# A nanobody against the strands and loops of a galactoside O-acetyltransferase

The surface this nanobody covers on galactoside O-acetyltransferase from Bacillota is made of short stretches of strand and their neighbouring loops. It offers nonpolar side chains, glycines that leave the backbone accessible, and a scattering of polar and charged groups. All structures and changes in binding described here are computational predictions, and none has been confirmed by measurement.

Target sequence: MIGSNFFNLFIRGYNLYLKKVDPIKYAQKIGVSLGTQCRLNGSPEWGSEPWLIQIGNHTEISFDCAFITHDGATWVFREEPRYSKVLRYGKIIIGNNCFIGARSTILPGVTIGDNSIIGAESLVTKDIPAGEIWGGIPARYIGTTTDFAEKCLKETPLYDEKQIKINRRQEIERILNIDCGKEKNSQKVEK

Starting nanobody: DVQLVESGGGLVQPGGSLRLSCAASGFSVRAYSMGWFRQAPGKEREFIGAINWDGSNTYYAVSEKGRFTISRDNSKNTLYLQMNSLRPEDTAVYYCAAGMFFDNKFLEDYVKYWGQGTLVTVSS

Predicted starting complex, target first:
Amino acid sequence: MIGSNFFNLFIRGYNLYLKKVDPIKYAQKIGVSLGTQCRLNGSPEWGSEPWLIQIGNHTEISFDCAFITHDGATWVFREEPRYSKVLRYGKIIIGNNCFIGARSTILPGVTIGDNSIIGAESLVTKDIPAGEIWGGIPARYIGTTTDFAEKCLKETPLYDEKQIKINRRQEIERILNIDCGKEKNSQKVEK
Amino acid sequence: DVQLVESGGGLVQPGGSLRLSCAASGFSVRAYSMGWFRQAPGKEREFIGAINWDGSNTYYAVSEKGRFTISRDNSKNTLYLQMNSLRPEDTAVYYCAAGMFFDNKFLEDYVKYWGQGTLVTVSS
């Protein structure tokens, strides 16, 4: 009795540790198919059927995302004899080179095509065409990844590549024209 | 609601050509890589080739060495297979598939939707 309970506590403790320190290894352990070069910022809620989730290469999933692989709403009617055998599972596929914004929820049966971006706090209820940006509740088309890339290129200020590495905070503040005030008693700086 | 419907199958003489089409409906085809598989009588289903979502990359099974060409027309939600120099051993049911590349492979485990299949018979 005590040895069995102690072993179970150890296993639970190891799983919680792994989920925190190596969420990719944890996801693979529970059956999620992940490609190479992926990034997980924390551990997503993988749901009850993690083996129904497939994620390609070089995809990043930001924090607090959730994957729903079956529709639990059948609870409302599944004890009625007419509906007692209904099932609603859905495979979730995230393509290669995607970014899934923080706190987004992906519903059963959704496929997100390659090179797509999901905005933060989105509810994804439909397939996302490759190369597109979608966001909202429910998620809707915002634009293309290519247009966003061009916008970022146009809007990137001139910055010092060495300073952004060596004096990161100071260079970021310079780029954003932020007056730190505390150490320099700075006034507004116009460039 | 989701359908993949192959067409263009039939009887063809050895050495002939045939163009298969796969019409997709009920889902966003631009989310998917698409592929062709075939199954000869009494054999396991085998991979022929696949094409990524915009048609910029194709991958073919080694055995097909330049006889088959895969293309897609996203404006028509249609996948194509051009088959040339057909042989009796090409006789099979040909299946359209929608799925994803994983590690540069388009395995059956990566297929989300299958077509019903179209029969190609290569015979004198």

The binder's CDR1 meets target T111, D127, P129, A130 and E132, while CDR2 also reaches A130. CDR3 stretches from target I55 and G56 across I93 to T111. Each variant is compared with its parent, the best design so far.

## The contacts of CDR1 and CDR3

R30Y replaces a binder arginine that rests against target P129, forms a salt bridge with E132 and shares a backbone hydrogen bond with A130. Computed binding goes down sharply. The variant cannot be placed reliably on the target, and a likely cause is that neutral tyrosine cannot supply the charge that pairs with E132.

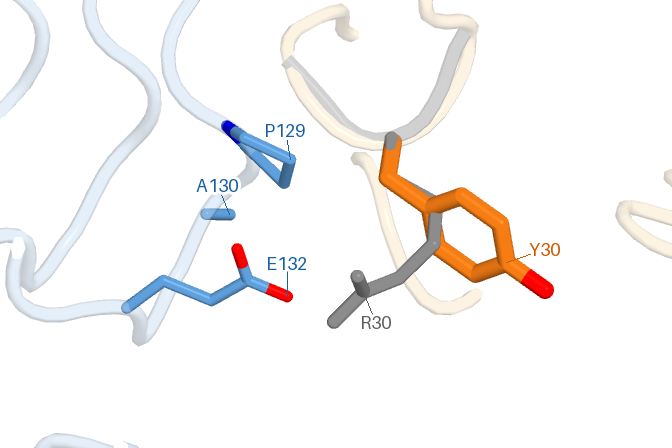
R30Y beside target P129, A130 and E132, with the old side chain in gray, the new one in orange and target residues in blue. The close-ups each come from a single predicted structure, whose polar contacts are dashed; the text goes by what most predictions agree on, which may be fewer bonds.

In CDR3, Y110L changes a residue that only grazes target Q54 and K91. The variant is predicted to bind far worse and has no dependable pose. Such faint original contacts do not explain so large a loss.

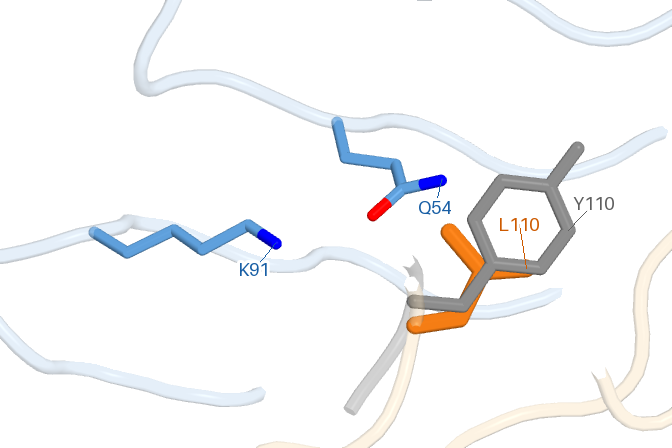
Y110L near target Q54 and K91.

D103Y and K112W are made together. Binder D103 lies at the fringe of target T36 and N57, whereas K112 lies along target I93 and hydrogen-bonds to T111 and the backbone of G109. Predicted affinity decreases greatly, and no clear binding geometry emerges. A rigid indole may be unable to reproduce the lysine's bonds, although either mutation could be responsible.

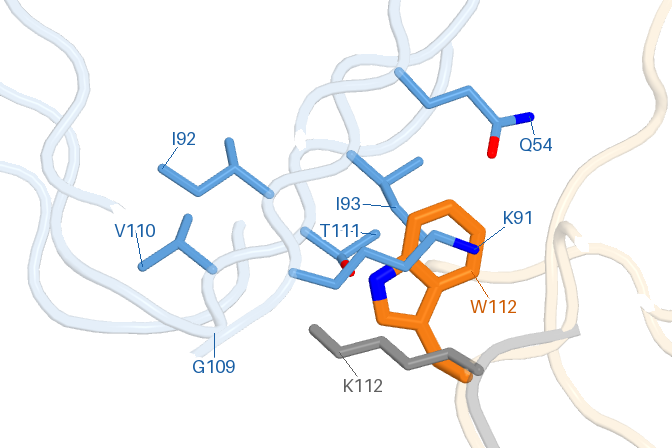
K112W, laid onto the parent's pose, among target K91, I93, G109 and T111.

F102Q puts an amide in place of the binder ring that sits on target I55 and G56. This variant is inferior by the score, and its placement is uncertain. Glycine leaves room for a flat ring to approach the backbone, and flexible, polar glutamine probably covers that patch less well.

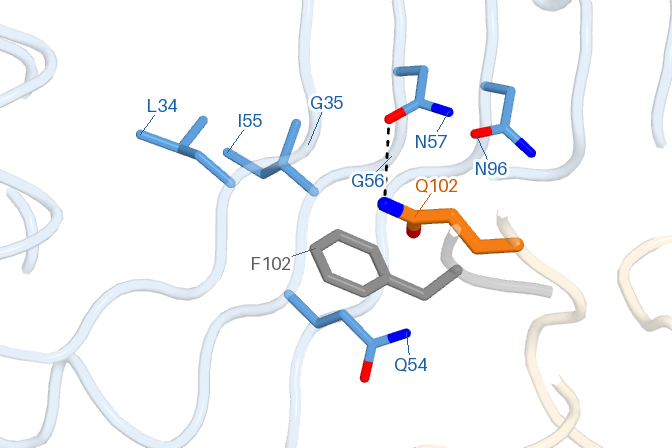
F102Q beside target Q54, I55, G56 and N57.

Y32H and K112Q alter the binder's hydrogen-bond partners for target T111. Y32 also touches and bonds to target D127, while K112 contacts I93 and G109. Computed binding is essentially unchanged, and the parent is retained. H32 keeps T111 but loses D127. Q112 preserves the lysine's contacts and adds a bond to the backbone of target K91. Elsewhere, binder S28 gains contact and a backbone hydrogen bond with D127, and binder D109 gains a backbone hydrogen bond with target Q54. These gains may offset the loss.

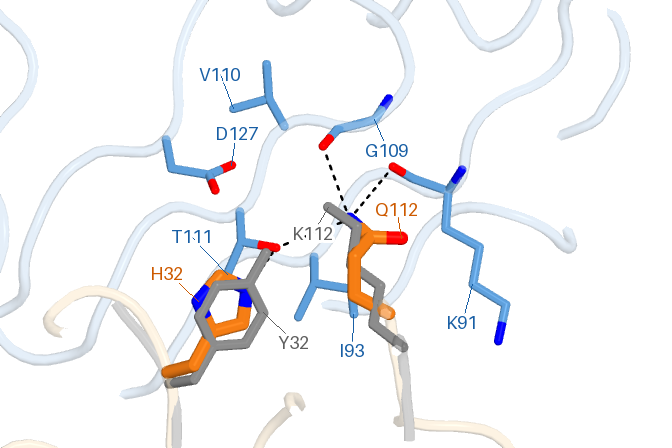
Y32H and K112Q with target K91, I93, G109, T111 and D127.

## Around target A130 and along CDR3

A31I enlarges a binder alanine that lightly touches target T111, G113 and the stretch from D127 to A130. It comes with W53M, which replaces the CDR2 ring resting on A130. The pair is predicted to bind much worse, with no well-defined pose. Crowding by the branched isoleucine is plausible, but its effect cannot be separated from that of the methionine.

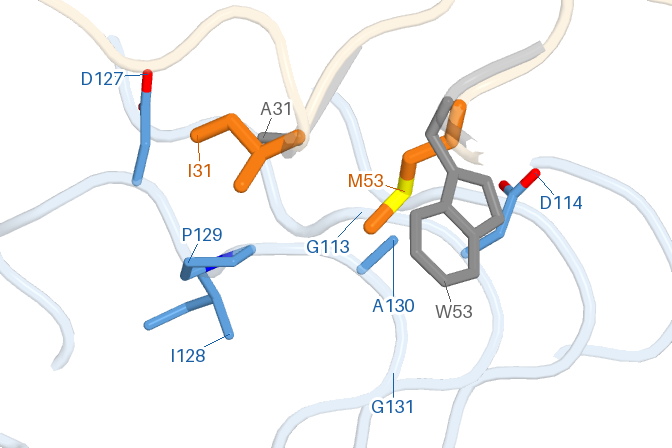
A31I and W53M, laid onto the parent's pose, near target G113, D114, P129 and A130.

D103H changes just the binder aspartate that skirts target T36 and N57. Predicted affinity decreases. The model offers no trustworthy contacts for the histidine, so it is only an inference that this edge suits a short or acidic side chain better than a ring.

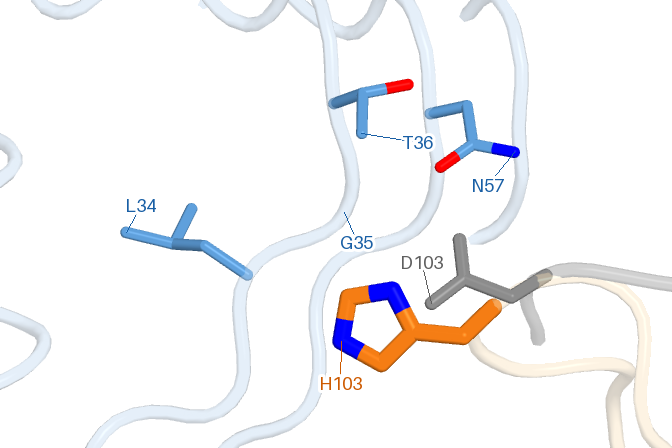
D103H beside target L34, G35, T36 and N57.

V111G removes a CDR3 side chain at a position in marginal contact with target K91. By the score, the variant is far inferior, and its position on the target is unresolved. Lost contact hardly accounts for this. The valine may instead support the loop, which glycine would loosen immediately beside binder K112.

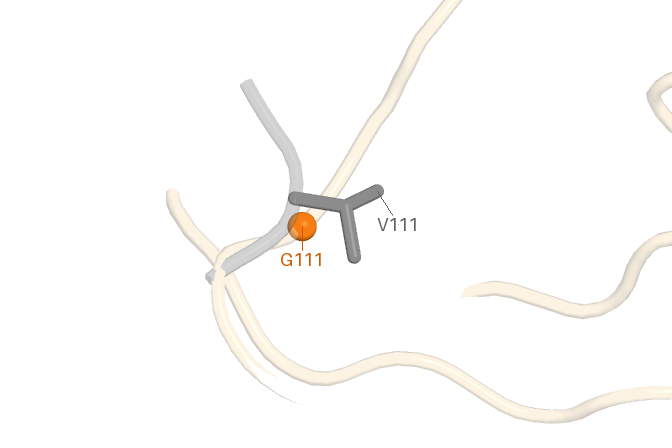
V111G, laid onto the parent's pose, with no target residue close enough to be drawn.

A31Y, made alone, replaces the binder methyl group lying near target G113 and the D127 to A130 loop. Computed binding goes down steeply, and no convincing complex results. The alanine's light contacts with many neighbours probably indicate a confined space with no room for a ring.

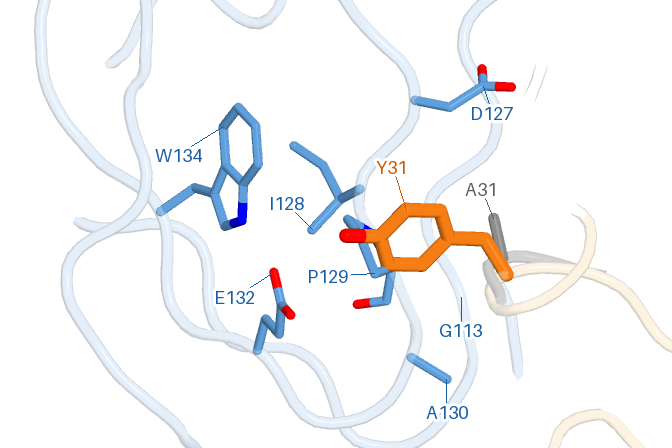
A31Y, laid onto the parent's pose, against target G113, D127, I128, P129 and A130.

M100F exchanges one nonpolar side chain for another where the binder lies against target I93 and G95. The variant is predicted to bind far worse. Its contacts cannot be assigned with confidence, but methionine can presumably bend to follow this surface in a way that a broad, rigid ring cannot.

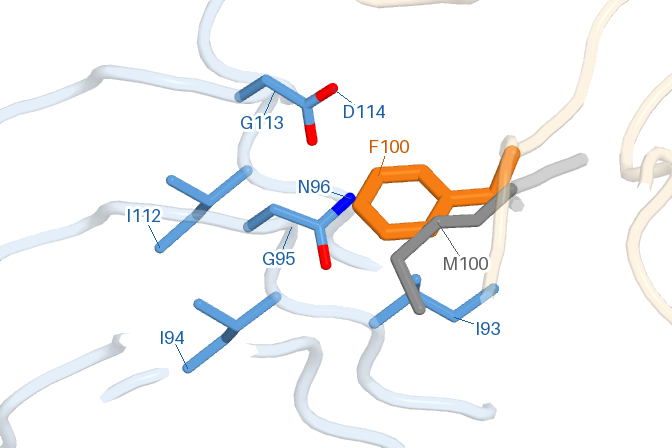
M100F beside target I93, G95, N96 and G113.

## The rim, from target N96 to the D127 loop

F101I replaces a CDR3 ring at a position that scarcely meets target N96. Predicted affinity increases, and the variant becomes the parent. I101 now makes a backbone hydrogen bond with N96. Because an isoleucine side chain cannot form hydrogen bonds, the benefit is probably indirect, with the smaller, β-branched residue helping the main chain settle into position.

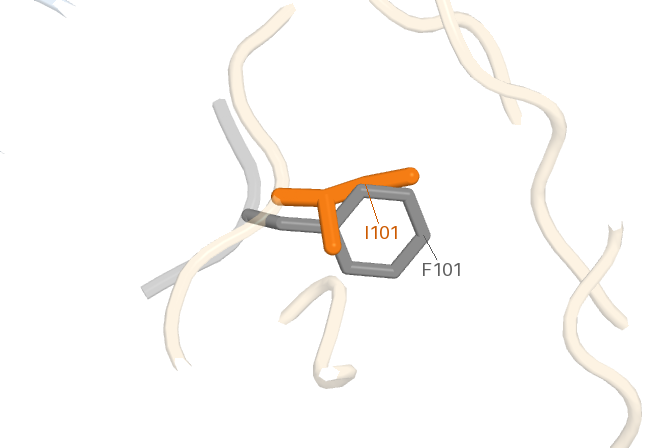
F101I, with no target residue near enough to be shown.

W53A and I101V trim two binder side chains. In this parent, W53 leans on target D114 and A130, and I101 bonds through its backbone to N96. Computed binding goes up, and both mutations are carried forward. A53 only brushes A130, while V101 keeps the bond to N96. The tryptophan's packing thus appears dispensable here, but the contacts do not explain the gain or show which mutation supplies it.

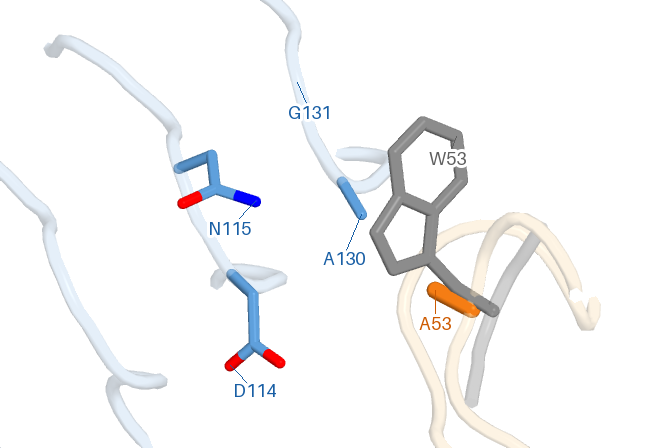
W53A near target D114, N115, A130 and G131.

A31F is paired with K112S. Binder A31 still sits lightly against the target's D127 to A130 loop, and K112 now has a salt bridge to D127 as well as its contacts with I93, G109 and T111. The combination is far inferior by the score. The nanobody adopts a different pose, in which F31 lies against target H58 and N97 and makes a backbone hydrogen bond with N57, while S112 bonds to target D114. Crowding at position 31, loss of reach at 112, or both may disfavor the original arrangement.

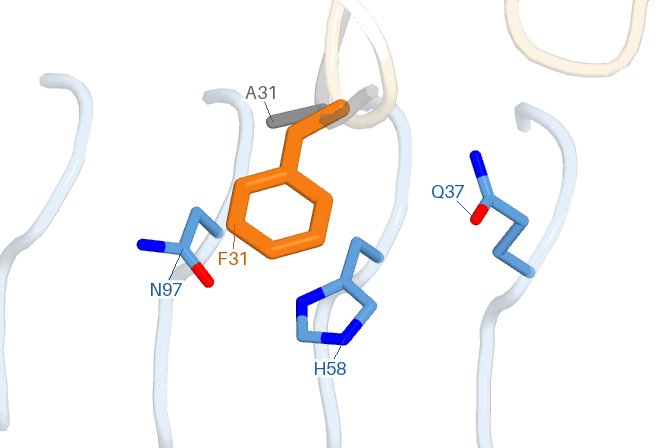
A31F near target Q37, H58 and N97, with the parent laid onto the variant's pose.

Y110S shortens the binder residue that grazes target Q54 and K91. Predicted affinity stays about level, and the mutation is not kept. S110 makes similarly faint contacts, now including target I93. The ring seems unnecessary in this parent. Serine and tyrosine share a hydroxyl that leucine lacks, so polarity may matter, although Y110L belongs to a different parent.

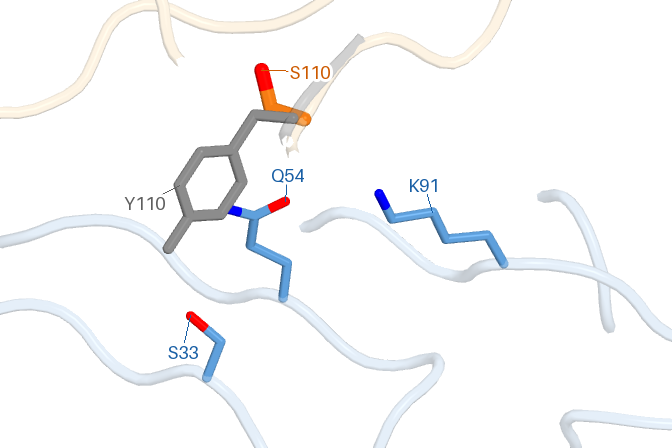
Y110S beside target S33, Q54 and K91.

R30Y and Y32N together alter CDR1, where R30 engages target P129, A130 and E132, and Y32 bonds to T111 and D127. Computed binding goes down by a wide margin, leaving no reliable pose. The result resembles that of R30Y alone, so loss of the salt bridge may be sufficient, and little can be concluded about the asparagine.

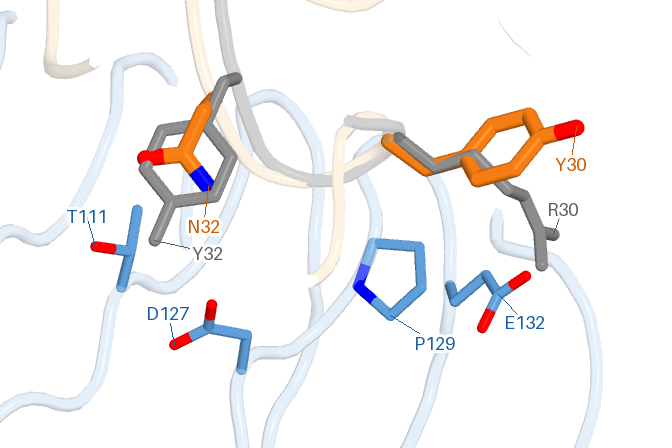
R30Y and Y32N with target T111, D127, P129 and E132.

S28N changes a CDR1 serine that has no consistent contact with the target in the parent. The variant is predicted to bind better and is adopted. N28 just reaches target D127 and P129. Its longer polar side chain may complement the edge of that loop, though such light contacts give only a partial explanation.

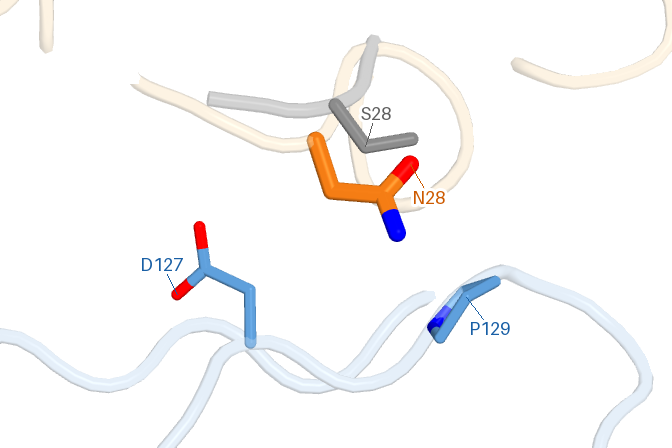
S28N near target D127 and P129.

## The interface as a whole

The best design overall carries S28N, W53A and F101V relative to the start, and is predicted to bind far better. Its interface is modelled with moderate confidence.

Final nanobody: DVQLVESGGGLVQPGGSLRLSCAASGFNVRAYSMGWFRQAPGKEREFIGAINADGSNTYYAVSEKGRFTISRDNSKNTLYLQMNSLRPEDTAVYYCAAGMVFDNKFLEDYVKYWGQGTLVTVSS

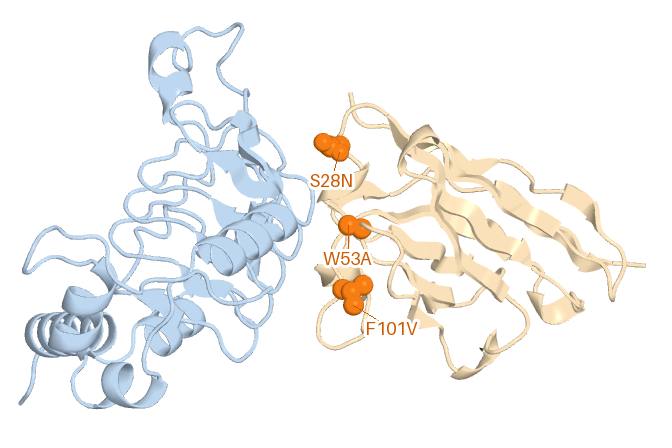
The whole final complex, with the target in pale blue, the binder in pale orange and the side chains that differ from the start as orange spheres.

In CDR1, the predictions favor arginine at 30 to pair with target E132, a small residue at 31, and a hydrogen-bonding ring at 32 facing target T111. In CDR3, they favor flexible methionine at 100 over target I93 and G95, an aromatic ring at 102 over Q54 and G56, and aspartate at 103, which bonds to target N57 in the final model. Binder position 112 suits a long, slender hydrogen-bond donor that reaches target G109 and T111. Lysine serves, and glutamine is tolerated alongside H32.

Backbone hydrogen bonds from binder V101 to target N96 and from binder D109 to target K91 complete the interface. At its edges, the predictions favor asparagine at 28 and a compact, β-branched residue at 101, and they accept alanine at 53 together with V101. They disfavor bulk at 31, tyrosine at 30, a ring at 100 or 103, glutamine at 102, leucine at 110 and glycine at 111. Several of these positions hardly touch the target, so light contact alone does not mean that a residue can be freely replaced.